# Design review: a nanobody against a Wilnyevirus DUF4926 protein

Target, a DUF4926 domain-containing protein from Wilnyevirus (possibly one domain of it): MSDRSRVDTVDAFAVEPQDYVRFTDGTGVHEGAVLAVEDRGDTVTLVLSDDLEGDTIAYELEALAQVDILGFVSELEEVA

Starting nanobody (VHH): QVQLQESGGGLVQPGGSLRLSCAASGDTSNIFLVGWYRQAPGHQRELVAVKFSSGFINYTESVKGRFTISRDNARKMVYLQMNSLKPEDTAVYYCNALETDSSGNLAGGKNYWGQGTQVTVSS

Modelled complex:
Amino acid sequence: MSDRSRVDTVDAFAVEPQDYVRFTDGTGVHEGAVLAVEDRGDTVTLVLSDDLEGDTIAYELEALAQVDILGFVSELEEVA
Amino acid sequence: QVQLQESGGGLVQPGGSLRLSCAASGDTSNIFLVGWYRQAPGHQRELVAVKFSSGFINYTESVKGRFTISRDNARKMVYLQMNSLKPEDTAVYYCNALETDSSGNLAGGKNYWGQGTQVTVSS
């Protein structure tokens, strides 16, 4: 679990690309930079970067699921 | 499984245009998202554009209005039209596809990546 300070908590439908987020689903706690989002109405799909090699993982959340905003990609980006 | 191969990169002057192509082969029936990423020296790979199977599209802010992602499912092709190119667009561009499992679940799906194509924008 990240030790980063939370900036805000939003419904999943309000998450935007470049947000750095943390949320919990049935498989555990997830954290990362949001690369892309898809609005499906009752659910949203968040595409996150999950490692330094640039692989991506997609998560489907209920639109009203709570998502912590920990920061933004431009503030958290590191030089590789 | 899926294999991706990019083409269309090259050297171009600022303000110029290029069209990148990505040919997919193999079983593409479970691909729910295709996209383009780029990596410049000393930087992490970053998303440029993605297109979901629903038709929903995301672009990184720096390319909005200049780049267009498109997909031709019949030919198994993904394209990135790049207009008004700037030196900061210089990078290796990678095609990406995300697959669901055979039941349509995102968990257990796979990433596929091409080998990359170099785009250099320099005067």

The site lay mainly on the target's strands, where L35, A36, V47 and A58 offered a nonpolar surface among the acidic E38, D39, D55 and E60, with R40 in an adjoining loop. Numbering is sequential along each chain and follows no antibody scheme.

In the starting binder, CDR2 residues F52, S54, F56 and N58 covered target A36 to D39, and F32 of CDR1 rested on target A58. CDR3 placed L106 against target A58 to E60 and N111 against target T56. Framework residues Y37, L47 and W113 together reached target L35, D55 and T56. All structures here were predicted, and every verdict on binding was computed from them rather than measured.

## CDR2 and CDR3 between target E38 and A58

The first design, F56Q/L106R, was expected to be a stronger binder than the start. Binder Q56 stayed against target E38 and added a hydrogen bond to the backbone of D39. Binder residue 106 left target A58, Y59 and E60 to form a salt bridge with E38 and a hydrogen bond with T45, despite approaching the like charge of R40. Polar partners seemed to suit this charged area, though neither mutation could be credited alone. This design became the current lead.

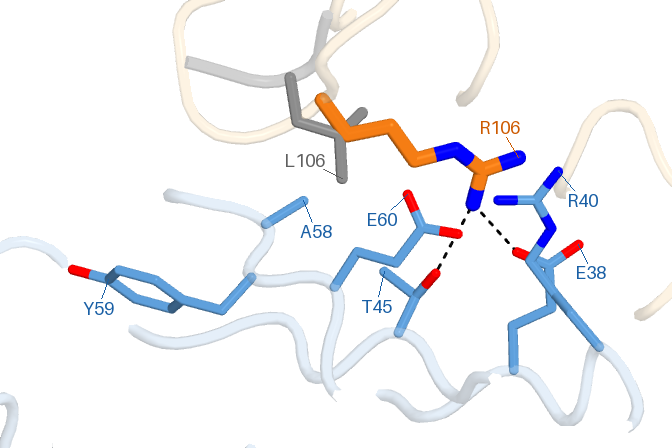
L106R with target E38, R40, T45 and A58 to E60, showing the old side chain in gray, the new one in orange and target residues in blue. These views use one predicted model apiece and draw its polar contacts as dashes; only those that persist from model to model count as bonds in the text.

L98W, in CDR3, was expected to hurt badly. The leucine had only grazed target T56 and A58, and with tryptophan the binder could not be placed reliably. The large double ring may have needed more room than this position offered.

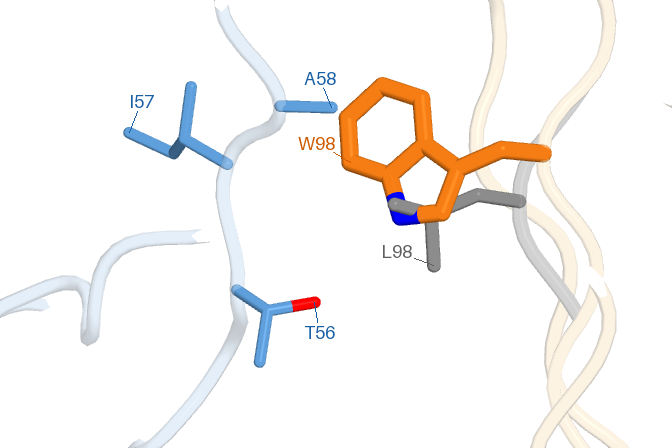
L98W beside target T56, I57 and A58.

Q56Y/R106I gave a design expected to bind more weakly than the current lead. Binder Y56 lay along target V37 to D39 without the backbone hydrogen bond. Binder I106 settled on target A58 to E60, as the original leucine had, giving up the bonds to E38 and T45. Nonpolar contact apparently did not repay the lost polar interactions.

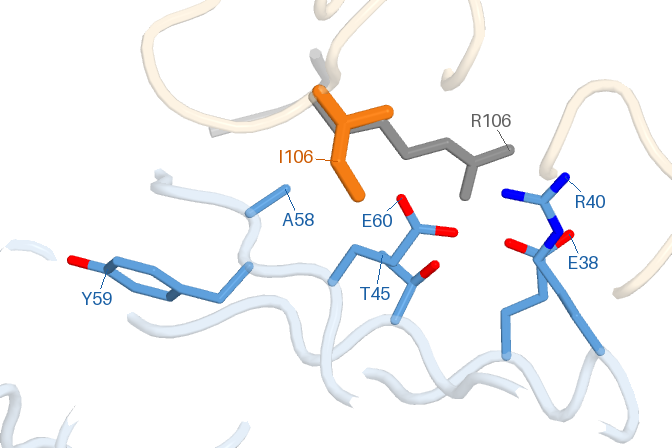
R106I with target E38, R40, T45 and A58 to E60.

S53D/R106K was expected to help. In CDR2, S53 had lacked a steady partner, whereas D53 formed a salt bridge with target R40, although it also sat near the acidic E38. Binder K106 kept the bonds to target E38 and T45 and added a salt bridge to E60. The pair plausibly complemented the target's mixed charges, and both mutations were carried into the current lead.

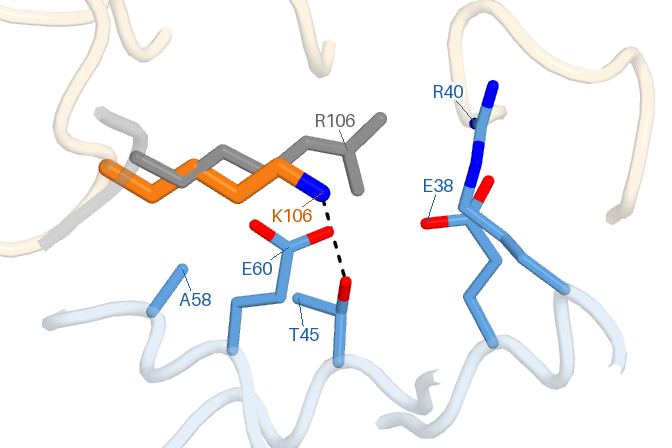
R106K among target E38, R40, T45, A58 and E60.

## The CDR loops across the strand surface

With F52L/Q56R, the nanobody was expected to be a far weaker binder. Binder F52 had covered target A36, V37, E38, T45 and V47, but leucine merely brushed A36. The binder adopted a different pose, in which residue 56 lost its hold on target E38 and D39 and only skimmed P17, E77 and E78.

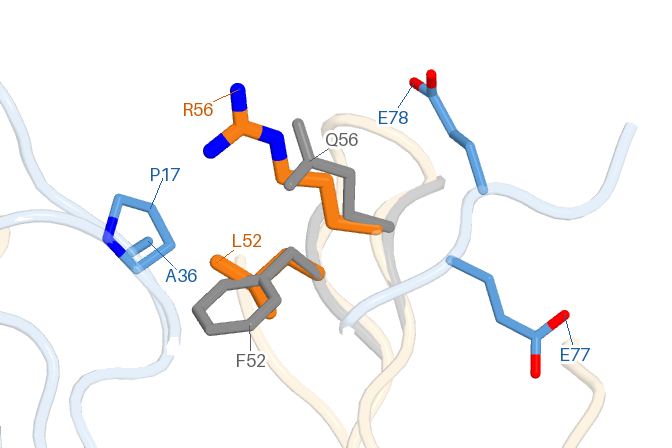
F52L/Q56R with target P17, A36, E77 and E78, the old binder laid onto the new pose.

The CDR1 mutations F32R/L33F were expected to hurt. Binder F33 kept the leucine's contact with target V47 and also reached A58. Binder residue 32 moved from target A58 to bond with E38 and T45, while binder K106 lost its bonds to those same residues. The arginine may have displaced the lysine from its partners, and gains elsewhere, including a backbone hydrogen bond from binder N105 to target E60, did not compensate.

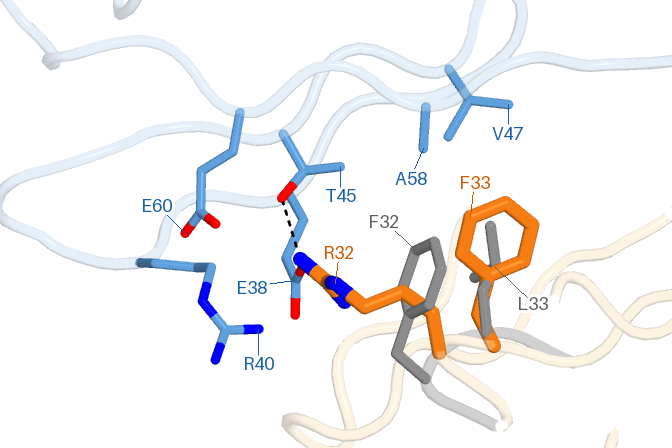
F32R/L33F near target E38, R40, T45, V47, A58 and E60.

K106I on its own was expected to weaken binding. Isoleucine lay against target A58, Y59 and E60 but could not replace the salt bridges to E38 and E60 or the hydrogen bond to T45. Neighboring binder A107 also lost its backbone hydrogen bond to target A58 and its contact with Y59, suggesting that lysine helped seat this part of CDR3.

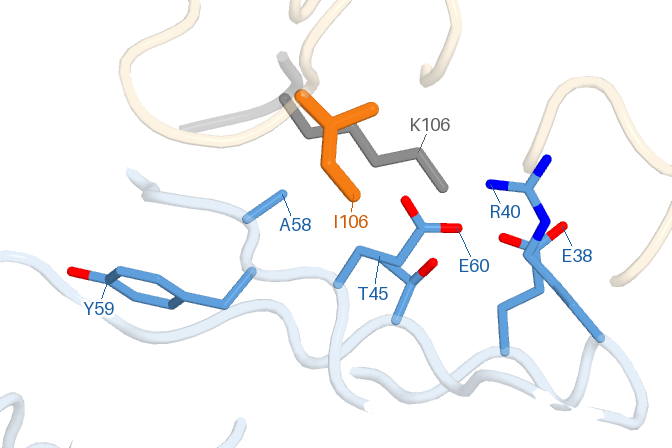
K106I alongside target E38, R40, T45 and A58 to E60.

F32D/S54Y was expected to hurt severely. It removed the binder ring resting on target A58 and the serine that hydrogen-bonded to target E38, and no dependable pose emerged. An added negative charge near an acidic surface, or a bulky ring in a serine's place, could each have been responsible.

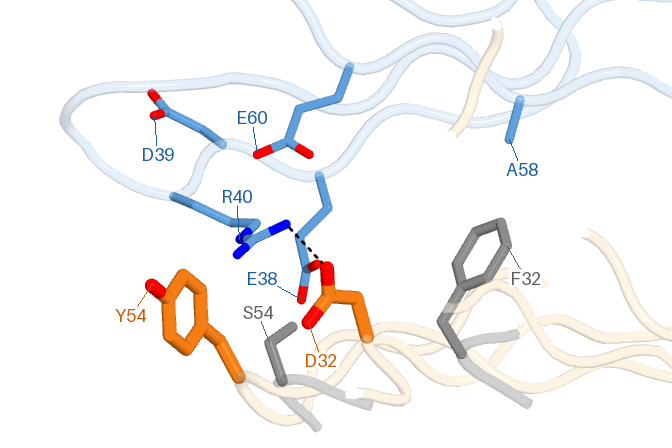
F32D/S54Y with target E38, D39, R40, A58 and E60.

## CDR2 and its neighbors around target A36 and V47

A much weaker binder was expected from F52L alone. Of the phenylalanine's target patch, leucine retained only A36. The pose shifted, separating binder F32 from target A58 and binder L33 from target V47, while creating contacts such as binder V50 with target L35. Hydrophobicity alone seemed insufficient here, and the broad, flat ring probably helped set the binder's position.

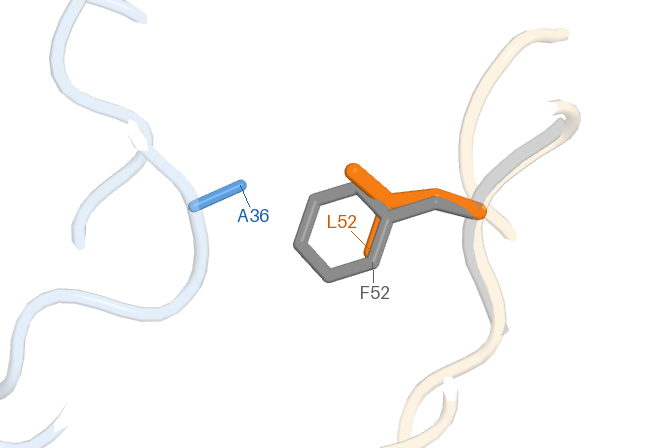
F52L beside target A36, with the old binder laid onto the new pose.

F52Y was expected to hurt, though less than leucine had. Tyrosine held on to target E38 and V47 but lost A36, V37 and T45, and binder N58 lost its hydrogen bond to the backbone of target V37. Keeping a ring seemed to preserve part of the fit, with the added hydroxyl perhaps preventing it from seating fully.

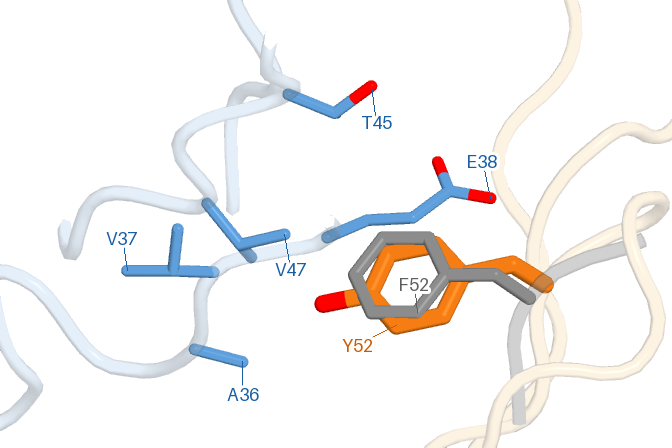
F52Y against target A36, V37, E38, T45 and V47.

The V50F/F52T design was expected to bind far more weakly. Binder V50 had made only glancing contact with target A36, so the pair put a ring at a marginal position while removing the well-seated one at 52. The model found no convincing arrangement, leaving no new contacts to interpret.

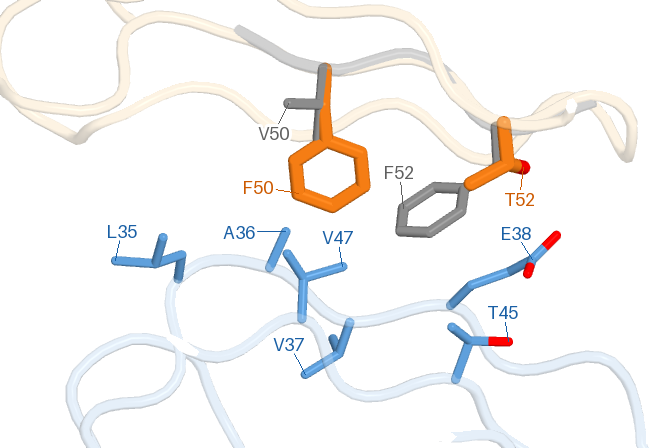
V50F/F52T with target L35 to E38, T45 and V47, the variant laid onto the earlier design's pose.

For F52R/K106P, the expected loss in binding was large. In a different pose, binder R52 touched target A36 and hydrogen-bonded to the backbone of L35. Binder P106 lay on target E38, T45 and V47, where the phenylalanine had been. Both the aromatic contact and the lysine's salt bridges were gone, so their shares of the loss could not be separated.

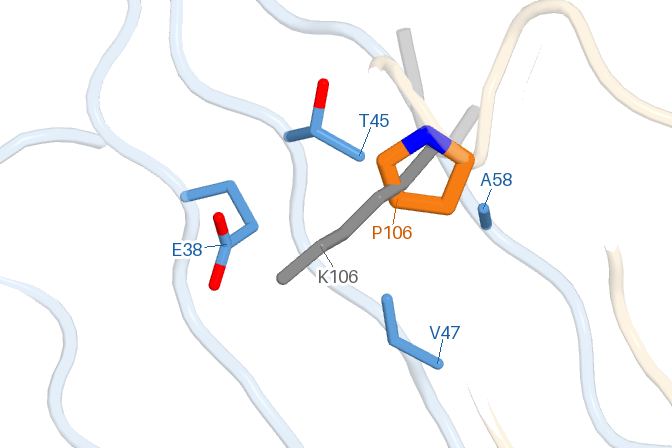
K106P with target E38, T45, V47 and A58, the old binder laid onto the new pose.

F32V/Q56P was expected to make a much weaker binder. The current lead had used F32 against target A58 and Q56 against target E38 and D39, but the variant's placement was too uncertain for comparison. Valine has less reach than phenylalanine, while proline cannot supply glutamine's hydrogen bond and may have distorted CDR2.

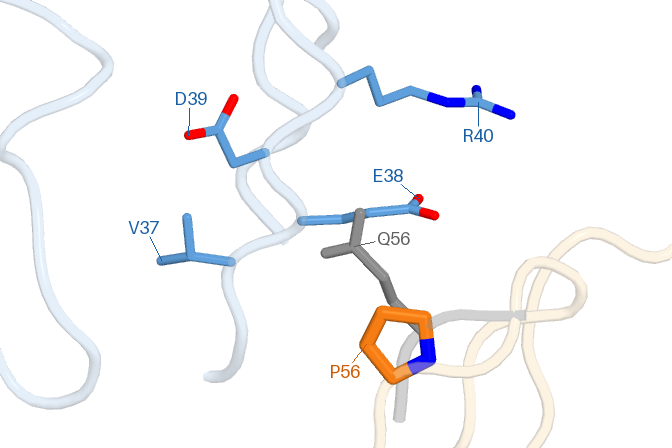
Q56P near target V37, E38, D39 and R40.

F52K was expected to hurt greatly, and it yielded no trustworthy pose. Although target E38 offered a possible charge partner, the ring had also covered the nonpolar A36, V37 and V47. A flexible, charged side chain was probably a poor match for that surface.

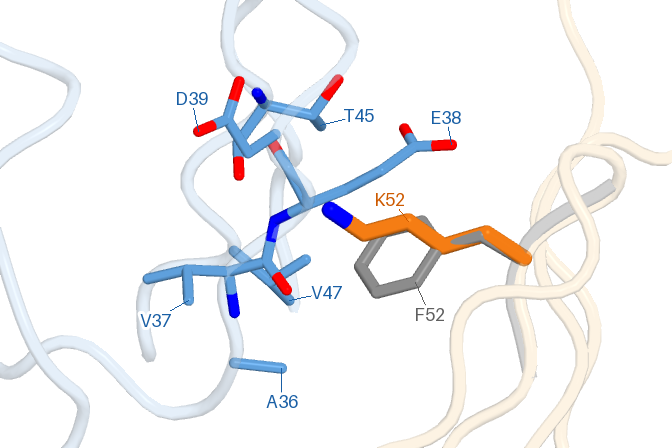
F52K with target A36 to D39, T45 and V47, the variant laid onto the earlier design's pose.

## CDR1 and CDR3 along the target strand from D55 to E60

Far weaker binding was expected of F32K/L33H. Binder F32 and L33 had made nonpolar contacts with target A58 and V47 respectively, and their polar replacements left the complex without a well-defined arrangement. CDR1 may need its hydrophobic character, although neither position was changed alone.

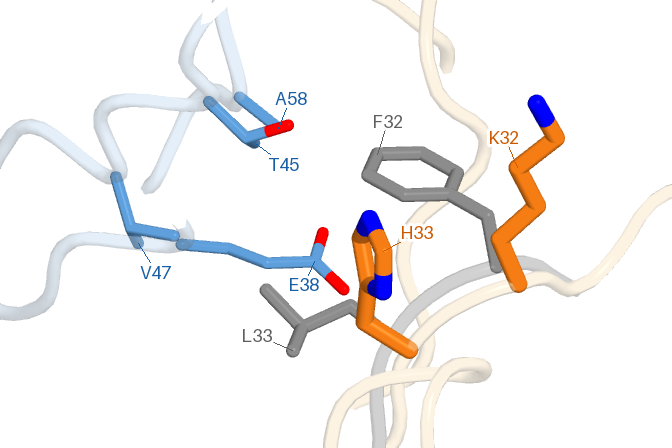
F32K/L33H with target E38, T45, V47 and A58.

K106Y was expected to be a weaker binder than the current lead. Tyrosine hydrogen-bonded to target R40 and T45 and lay along A58 to E60, but the lysine's salt bridges disappeared. Binder D53 also lost its salt bridge to target R40, and binder A107 let go of target A58 and Y59. As with isoleucine, a neutral side chain seemed unable to stand in for the positive charge.

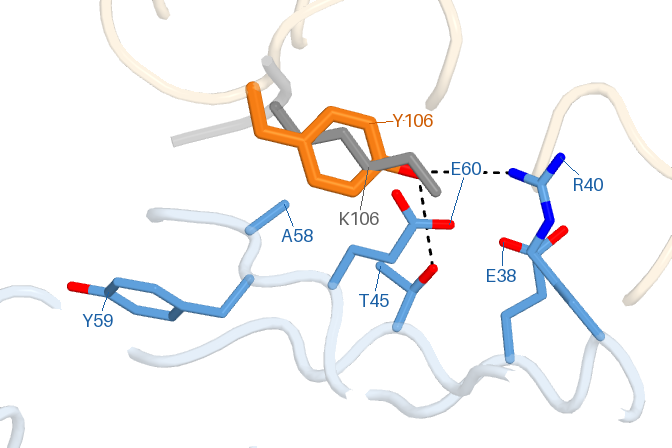
K106Y among target E38, R40, T45 and A58 to E60.

L98H was expected to help. Where leucine had scarcely reached the target, histidine hydrogen-bonded to T56 and rested against T56 and I57. Binder N111 traded its packing against target D55 for a hydrogen bond, while binder L33 lost contact with target V47 and binder K106 with target A58. Unlike tryptophan, this compact polar ring apparently reached the strand without crowding it. The mutation joined the current lead.

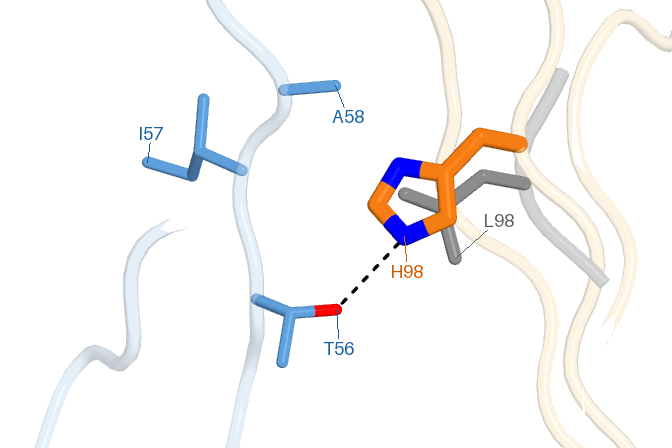
L98H beside target T56, I57 and A58.

N111Y was expected to weaken the binder. Asparagine had hydrogen-bonded to target D55 and to the side chain and backbone of T56. Tyrosine still bonded to D55 and leaned on it, but lost T56, suggesting that the short amide better matched the spacing of these polar groups.

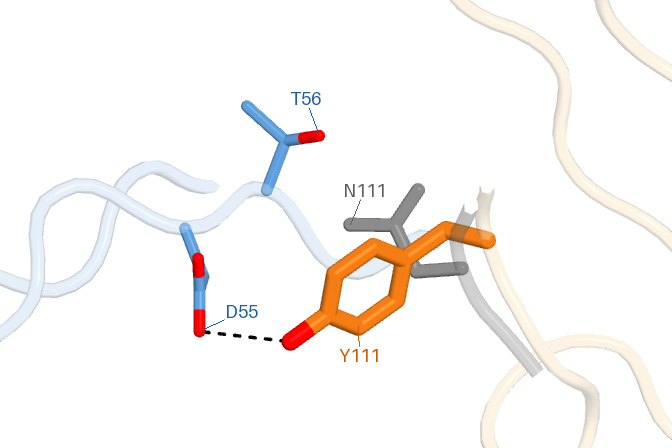
N111Y with target D55 and T56.

## CDR2 along the target backbone from V37 to D39

Q56A/N58F was expected to hurt substantially. Binder A56 hardly reached target E38, and binder F58 lay against target P17 and A36. Neither side chain could reproduce the hydrogen bonds that the amides had made to the backbone of target D39 and V37. Their loss was a likely cause, though the mutations were not tested separately.

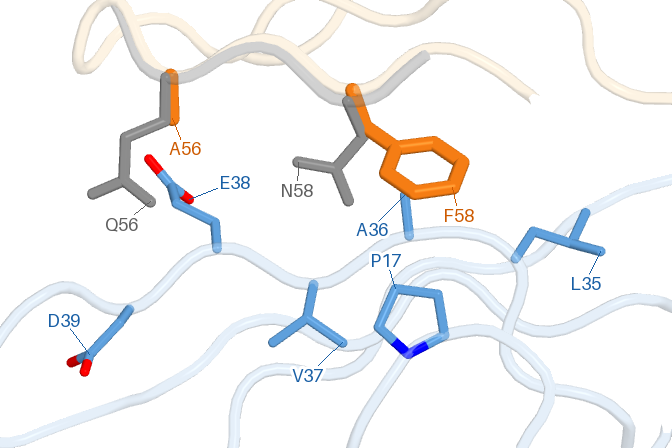
Q56A/N58F with target P17 and L35 to D39.

## The interface as a whole

The best design carried S53D/F56Q/L98H/L106K relative to the start. It was expected to be a far stronger binder than the starting nanobody, and its interface was predicted with confidence.

Final sequence: QVQLQESGGGLVQPGGSLRLSCAASGDTSNIFLVGWYRQAPGHQRELVAVKFDSGQINYTESVKGRFTISRDNARKMVYLQMNSLKPEDTAVYYCNAHETDSSGNKAGGKNYWGQGTQVTVSS

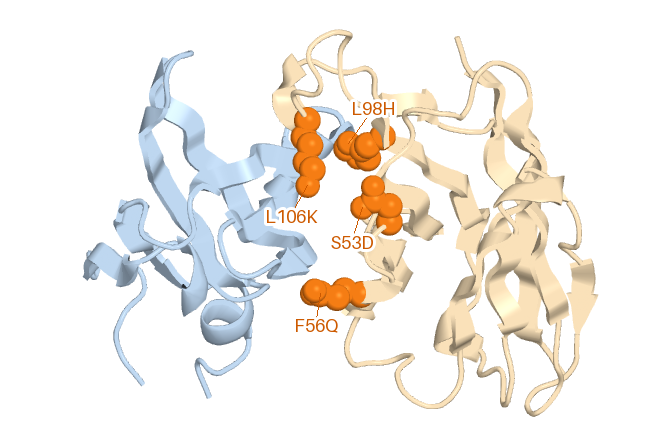
The whole final complex, with the target in pale blue, the binder in pale orange and side chains that differ from the start as orange spheres.

The predictions favored an aromatic anchor supported by well-matched polar contacts. The anchor was binder F52, spread over target A36, V37, E38, T45 and V47, where even tyrosine fell short. At binder 106 they favored a positive charge, with lysine bridging target E38 and E60. Binder D53 complemented it by pairing with target R40, although its own contribution was never isolated.

Along the strands, the favored side chains were modestly sized hydrogen-bonding ones: binder Q56 and N58 for the target backbone at D39 and V37, binder S54 for target E38, and binder H98 and N111 for the target stretch from D55 to I57. Binder F32 was best left on target A58. The evidence for binder positions 32, 54, 56 and 58 came only from paired mutations, and the framework contacts went untested.

The predictions argued against aliphatic or charged replacements at binder 52, neutral residues at 106, tryptophan at 98 and tyrosine at 111. More tentatively, they disfavored charges at binder 32 and the exchange of CDR2's hydrogen bonds to the target backbone for nonpolar contact.